Client: The target is an HNH endonuclease signature motif containing protein from Enterococcus faecalis, possibly just one domain of it: MITQERLKELLEYNPETGQFTNKILRGRLKVGAFAGTLRSDGYIQIRLDKKAYYAQQLAFLYMTGKLPEEVDHINRVRSDNRWVNLRESNRQENSRNRKS

The starting nanobody, numbered sequentially along its chain, is: QVQLQESGGGLVQAGGSLRLSCAGSGRTFSIDTMAWFRQAPGKEREFVSSIGRNGGLIVYRDSVKGRFTIARDNAANAVYLQMNSLKPEDTAVYYCAAPNYFTPQFYWGQGTQVTVSS

A model of the two together, with the target as the first chain:
């Protein structure tokens, strides 16, 4: 599991644009190149240290220091990882509250 | 539609303090995250701080941690940014922003100028 410190060593996150860029050379990726691949389901995936992460999860780790269980895109655009557009969700607790 | 309006900017000496306010209005007022951004002349707009719906999940850019405090008052539909120990590099137009549930466009205020003289 990647730490916030390691994430910040590898990538720069811009909260206004929602984009990650490389801080160091990784494989064939240049410093400053955009990180991530658009998945068929619309999410952005970023591979770091041999693991794949959702970009919205990495945004939360970068900004708060905690890796969330699940992240909602408020405007429902799955590739829009601008910070103000992201919120944490907990579907198990919400489901329990509805089933009385 | 949501409208945001900033206030509280002004001219202050280095080391001084200002309190910014962002008032929200509109027919539907269900804003999850509210955030402050700033833009200095000739620079790109940058994130300053954010606060979640219930006053939790507070985040600051590193350069303002310990000097700025964000708070919200949901009864007043307002978010505040208390800025202490101001430095000349804090000079910028400060904007508040909120997400839009229906479009990719955010709601933005008009901005309030903060000028910190040395």

Consultant: Every structure and binding outcome here is a computed prediction, and nothing has been measured.

Client: Up, down, or flat: how does S50T with L57G affect binding?

Consultant: Predicted to go far down. In the binder's CDR2, Ser50 hydrogen-bonds to target Trp83, and Leu57 rests against target Phe60 and Thr64. Threonine adds a methyl group and glycine removes a side chain, but the mutant has no reliable placement to show which matters. We keep the starting design.

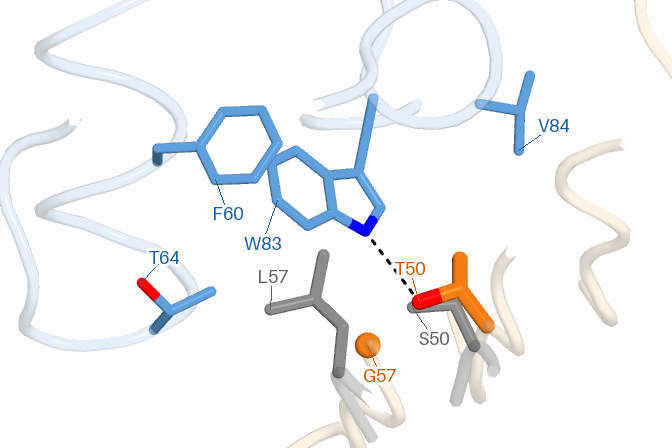
S50T and L57G near target Phe60, Thr64, Trp83 and Val84, with old side chains gray, new ones orange and target residues blue. The close-ups each come from a single predicted structure, whose polar contacts are dashed; the text follows the consensus of the predictions, so the two can differ.

Client: Give a verdict on L57T with N100D: tighter, looser, or the same?

Consultant: Tighter, by prediction. Binder Thr57 only brushes target Phe60, Thr64, Trp83 and Glu88, while Asp100 in CDR3 grazes target Asn75, as asparagine did. Elsewhere, binder Pro99 gains contact with target Asn85, and binder Trp108 with target Glu16. The benefit may be indirect, and neither mutation can be credited alone. This becomes the best design so far.

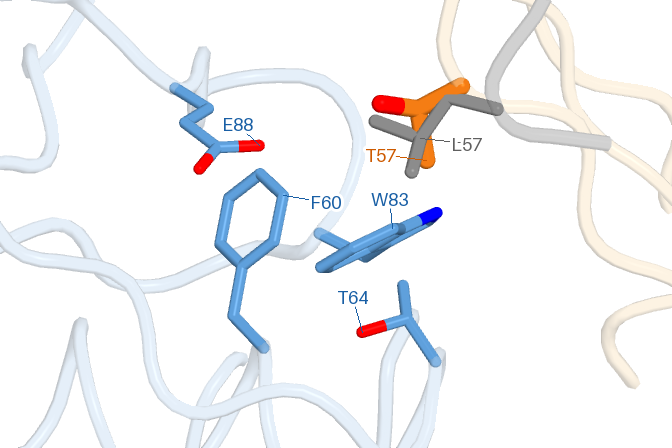
L57T beside target Phe60, Thr64, Trp83 and Glu88.

Client: Quick sanity check on T57N with D100R: gain, loss, or wash?

Consultant: A predicted loss. Binder Asn57 hydrogen-bonds to target Glu88, Arg100 still only skims target Asn75, and CDR3 gains contacts with target Asn75 and Arg76. However, binder Arg45 and Trp108 no longer press against target Glu16, nor binder Asp32 against target Arg87. The new contacts apparently don't repay those losses, so we keep Thr57 and Asp100.

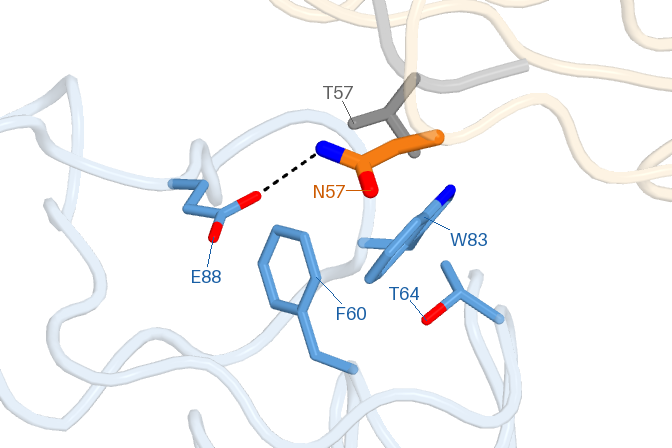
T57N with target Phe60, Thr64, Trp83 and Glu88.

Client: Say we engineered R53N and A97E into the binder. Gain, loss, or no real change?

Consultant: A large predicted loss, with no trustworthy binding position. Binder Arg53 in CDR2 sits near the like charge of target Arg87, so removing it looks attractive. But A97E puts a longer, charged side chain where a small CDR3 alanine just reaches hydrophobic target Val84. That could outweigh any relief, though the pair leaves the cause open.

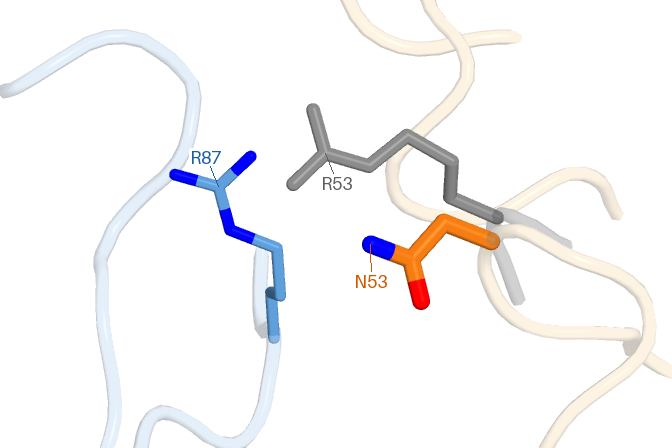
R53N near target Arg87, with the mutant laid onto the earlier design's pose.

Client: Does S50V with F106L make this a weaker binder?

Consultant: Yes, much weaker in the prediction, and it can't be placed with confidence. Valine lacks the hydroxyl that lets binder Ser50 bond to target Trp83. Leucine shrinks binder Phe106, the CDR3 ring lying against target Arg82 and Val84. Either could be responsible, and both are dropped.

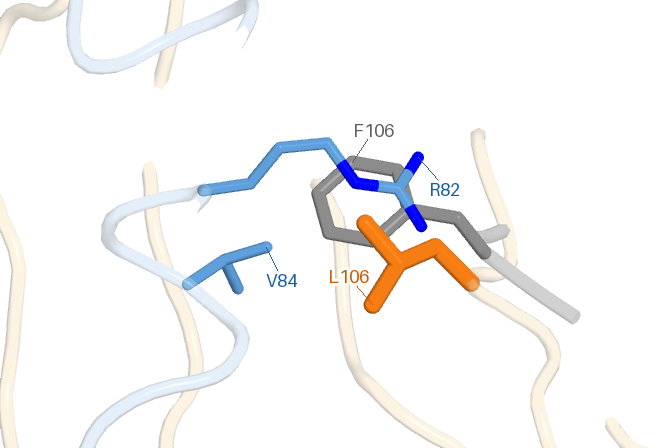
F106L next to target Arg82 and Val84.

Client: Up, down, or flat for P99Q?

Consultant: Sharply down, as modelled, with no dependable pose. Binder Pro99 nestles against target Ile74, Val84 and Asn85. Its compact ring suits that largely hydrophobic patch and restrains the CDR3 backbone, and a flexible, polar glutamine probably gives up both advantages.

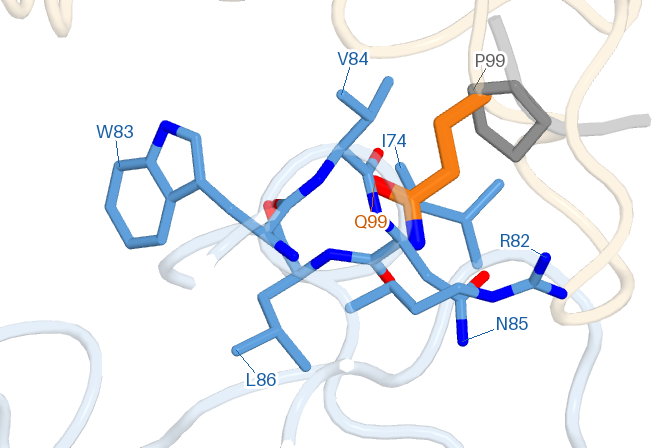
P99Q among target Ile74, Arg82, Trp83, Val84, Asn85 and Leu86, with the mutant laid onto the earlier design's pose.

Client: Your verdict on V59E: tighter, looser, or the same?

Consultant: Predicted to be far looser, and its placement is uncertain. Binder Val59 in CDR2 sits against target Met63 and Trp83. Those greasy side chains suit a small hydrophobic neighbour and presumably offer little to repay stripping water from a glutamate.

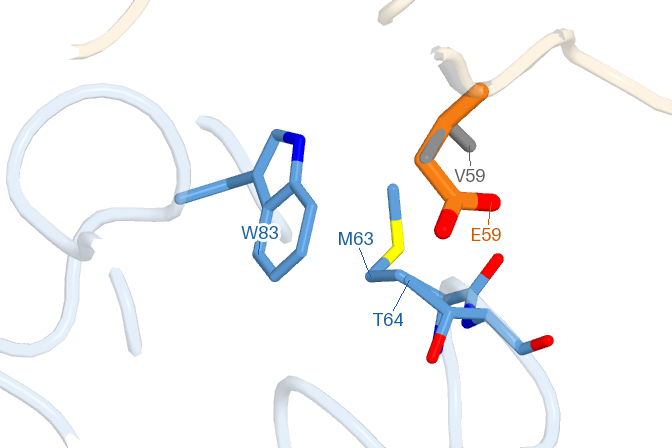
V59E near target Met63, Thr64 and Trp83, with the mutant laid onto the earlier design's pose.

Client: A quick check on V59W with T103Y: gain, loss, or wash?

Consultant: A heavy predicted loss, again without a convincing pose. Tryptophan keeps binder position 59 hydrophobic but may be too big beside target Met63 and Trp83. Tyrosine also adds bulk in CDR3, where binder Thr103 only grazes target Asn75, so I can't separate the two. We keep Val59 and Thr103.

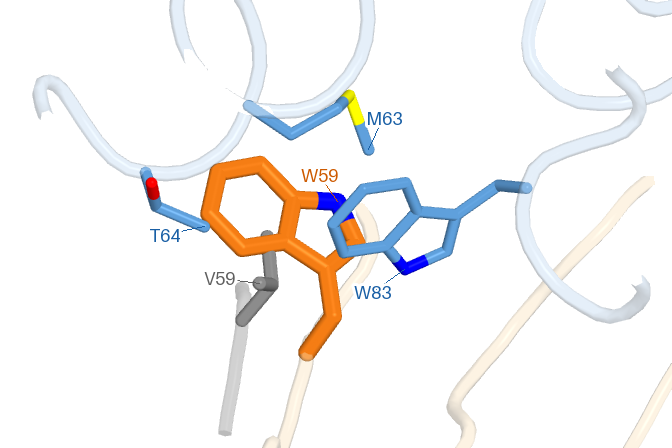
V59W beside target Met63, Thr64 and Trp83.

Client: Say we put T33N into the binder. Gain, loss, or no real change?

Consultant: A predicted gain. Binder Thr33 in CDR1 simply leans on target Val84. Asparagine keeps that contact, reaches target Ile74, and hydrogen-bonds to the backbone of target Val84 and Leu86. Its amide can both donate and accept hydrogen bonds, which likely suits this stretch where helix gives way to strand. Asn33 joins the best design so far.

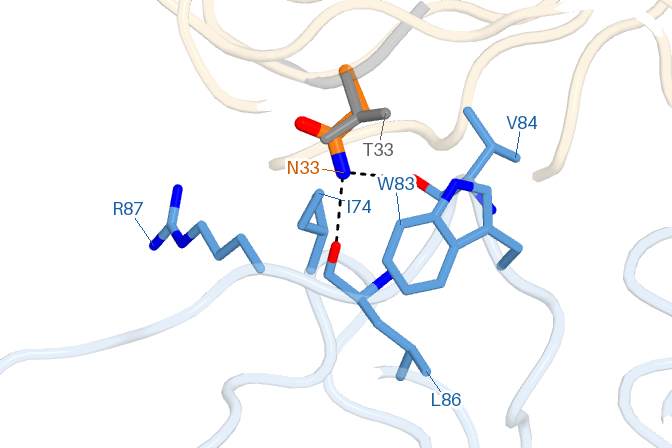
T33N among target Ile74, Trp83, Val84, Leu86 and Arg87.

Client: Does S50Y with Y101E weaken binding?

Consultant: Yes, it's predicted to be weaker. Binder Tyr50 lies against target Trp83 and Val84 but lacks serine's hydrogen bond. In CDR3, Glu101 contacts target Ile74, but the backbone hydrogen bond between binder Tyr101 and target Arg76 is gone. Binder Asp32 also fits less closely against target Arg87. Extra bulk seems a poor trade for those bonds, so neither mutation stays.

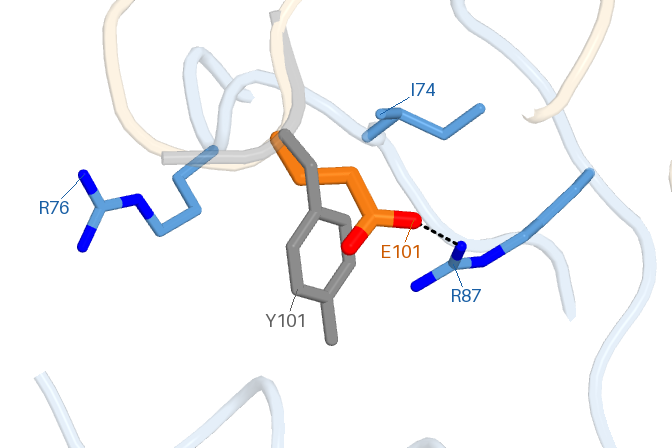
Y101E near target Ile74, Arg76 and Arg87.

Client: How does P99Q with F106I move binding: up, down, or flat?

Consultant: Far down in the prediction, with no credible placement. Binder Pro99 and Phe106 both cover target Val84, from within CDR3. P99Q alone already gave a large drop, so this tells us little about isoleucine, except that it doesn't make up for losing the proline.

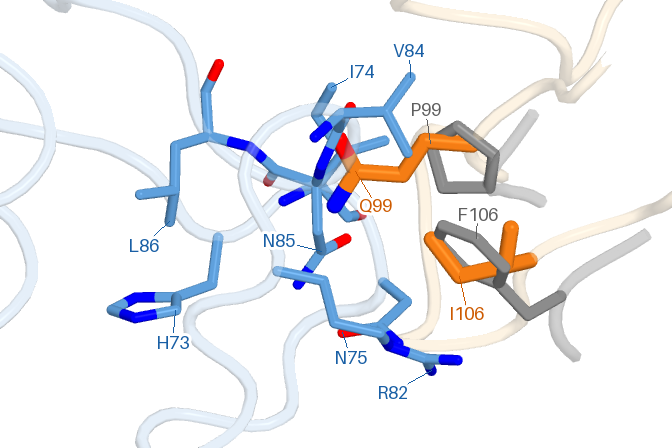
P99Q and F106I among target His73, Ile74, Asn75, Arg82, Val84, Asn85 and Leu86, with the mutant laid onto the earlier design's pose.

Client: And the verdict on N33I: tighter, looser, or the same?

Consultant: Much looser, as computed. Isoleucine's side chain can't hydrogen-bond to the backbone of target Val84 and Leu86, and it only brushes target Trp83 and Leu86. Binder Asp32, Ala35 and Pro99 lose contacts too, with target Ile74, Val84 and Asn85 respectively. Despite its hydrophobic surroundings, this position appears to need a polar group that fits the target's backbone.

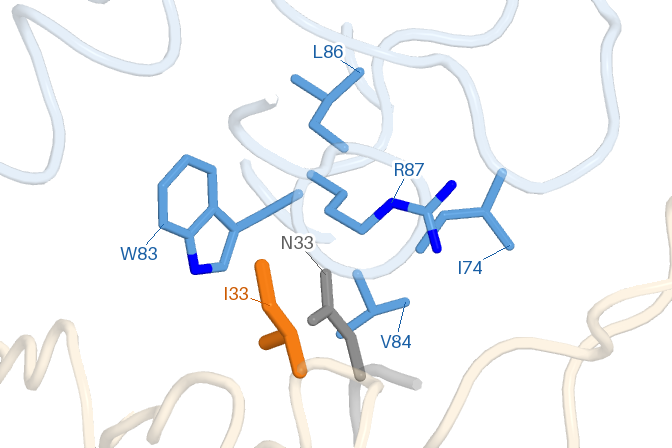
N33I with target Ile74, Trp83, Val84, Leu86 and Arg87.

Client: Sanity check on N33P with A35L: gain, loss, or wash?

Consultant: A large predicted loss, and no pose I'd rely on. Proline removes the amide that binder Asn33 offers target Val84 and Leu86, and may distort CDR1. Leucine could crowd the spot where binder Ala35 already meets target Val84. Both explanations are plausible, and we keep Asn33 and Ala35.

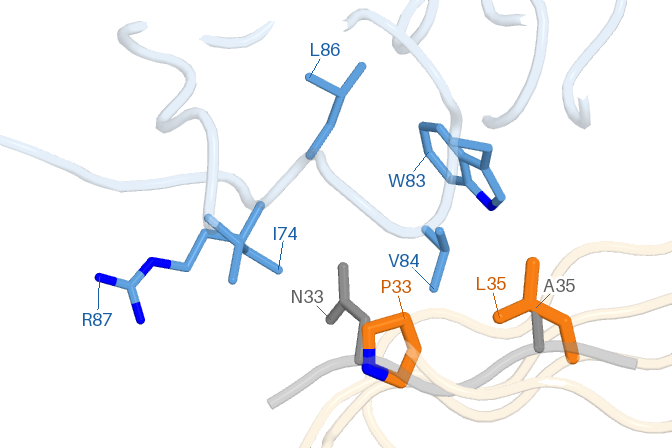
N33P and A35L near target Ile74, Trp83, Val84, Leu86 and Arg87.

Client: Suppose we engineered in D32V and F106L. Gain, loss, or no real change?

Consultant: No real change is predicted. In CDR1, binder Val32 gives up aspartate's salt bridge to target Arg87 and only skims target Ile74. Binder Leu106 still covers target Arg82 and Val84. Binder Ala35 loses contact with target Val84, while binder Tyr101 and Pro104 gain hydrogen bonds to target Arg76 and Arg82, perhaps compensating. Leucine being tolerated here casts suspicion on S50V in the earlier pair, though the background differs. The best design so far is unchanged.

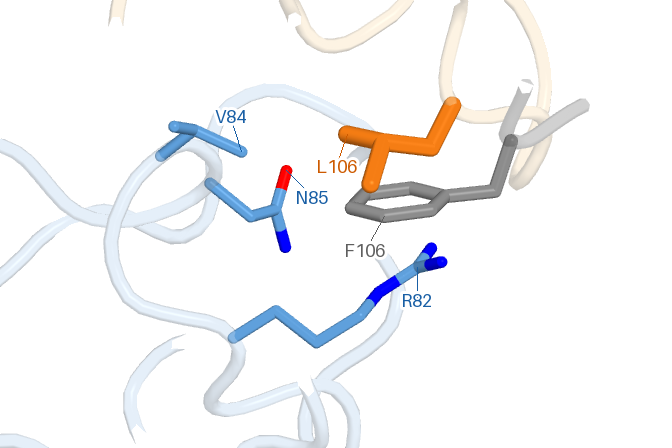
F106L beside target Arg82, Val84 and Asn85.

Client: Does T103E with F106I make it a weaker binder?

Consultant: No, a stronger one by prediction. Binder Ile106 holds the same contacts with target Arg82 and Val84 as phenylalanine. Glu103 only grazes target Asn75, as threonine did, and binder Pro99 loses its contact with target Asn85. The contacts don't explain the gain. A negative charge might suit this arginine-bearing target loop, but that is conjecture. Both mutations enter the best design so far.

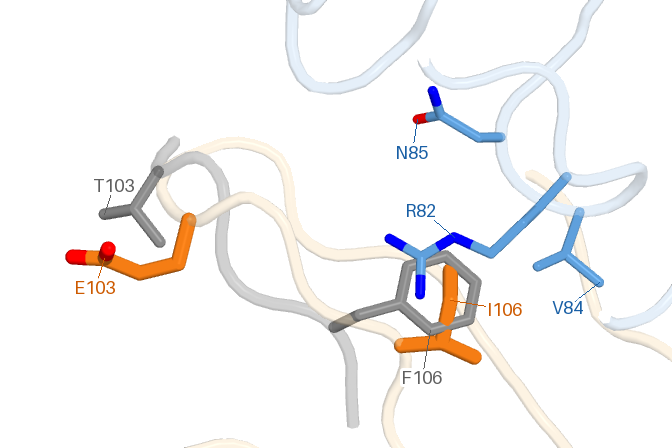
F106I and T103E with target Arg82, Val84 and Asn85.

Client: Up, down, or flat for D32T with S50A?

Consultant: Predicted to be far down. Binder Thr32 loses the salt bridge to target Arg87 and just brushes target Ile74, while Ala50 can't form serine's bond to target Trp83. Contacts also go between the binder's framework and target Pro15 and Glu16, as does binder Tyr101's backbone bond to target Arg76. Since the mutant with D32V held level, I suspect S50A, without proof. Neither is kept.

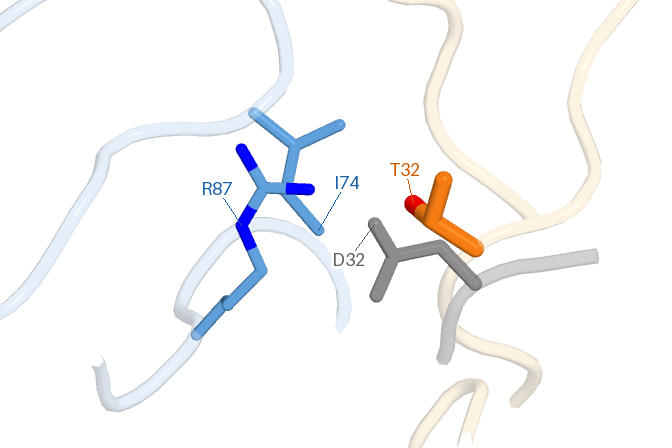
D32T near target Ile74 and Arg87.

Client: Give a verdict on D32N with V59R: tighter, looser, or the same?

Consultant: Far looser, as modelled. Neutral binder Asn32 forfeits the salt bridge to target Arg87 and hardly reaches target Ile74. Binder Arg59 trades valine's snug fit against target Met63 for a hydrogen bond to its backbone and contact with target Thr64. Binder Pro99 and Pro104 gain contacts with target Asn85 and Asn75, evidently not enough. A long, charged side chain may suit position 59 poorly, though D32N could share the blame. Both are dropped.

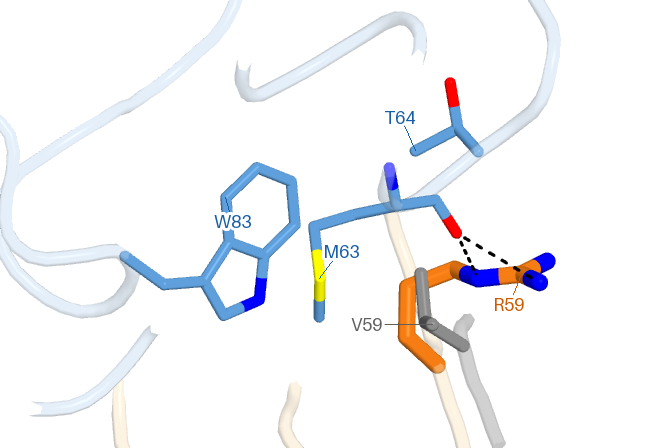
V59R beside target Met63, Thr64 and Trp83.

Client: Which design comes out best overall?

Consultant: The one carrying T33N, L57T, N100D, T103E and F106I. It is predicted to bind far better than the starting design, with a confidently modelled interface: QVQLQESGGGLVQAGGSLRLSCAGSGRTFSIDNMAWFRQAPGKEREFVSSIGRNGGTIVYRDSVKGRFTIARDNAANAVYLQMNSLKPEDTAVYYCAAPDYFEPQIYWGQGTQVTVSS

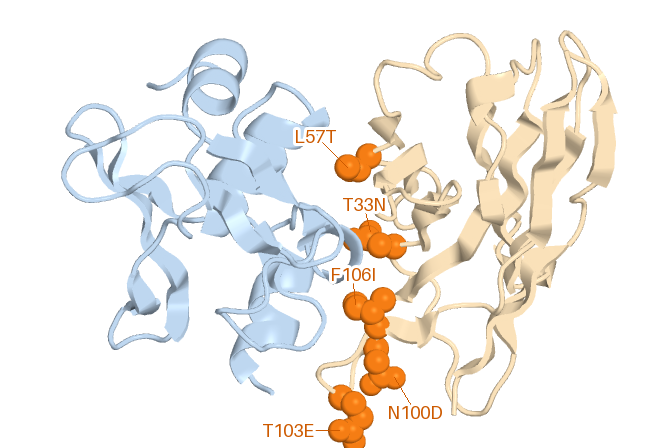
The whole final complex, with the target pale blue, the binder pale orange and side chains that differ from the start as orange spheres.

Client: So what does this target want from a binder?

Consultant: The predictions favor a close fit around target Ile74, Trp83 and Val84. The clearest evidence is for binder Asn33 bonding to the backbone of target Val84 and Leu86, compact Pro99 against target Ile74 and Val84, and small, hydrophobic Val59 against target Met63. They also favor binder Ser50 bonding to target Trp83, although it was only ever changed in pairs. Binder position 106 accepts phenylalanine, leucine or isoleucine over target Arg82 and Val84.

Around that core, the favored design pairs binder Asp32 and Tyr101 with target Arg87, though the salt bridge proved dispensable in one mutant. Framework Phe37, Arg45, Phe47 and Trp108, never varied, cover target Pro15, Glu16, Met63 and Trp83, with Arg45 forming a salt bridge to Glu16. Binder Thr57, Asp100 and Glu103 arrived in favorable pairs, and their individual worth is unknown.

On these predictions, avoid swapping out the binder's amide at 33, proline at 99 or serine at 50, and be wary of charge or bulk at 59 and of enlarging Ala35 or Ala97. A new hydrogen bond is not enough if established contacts are lost to make it.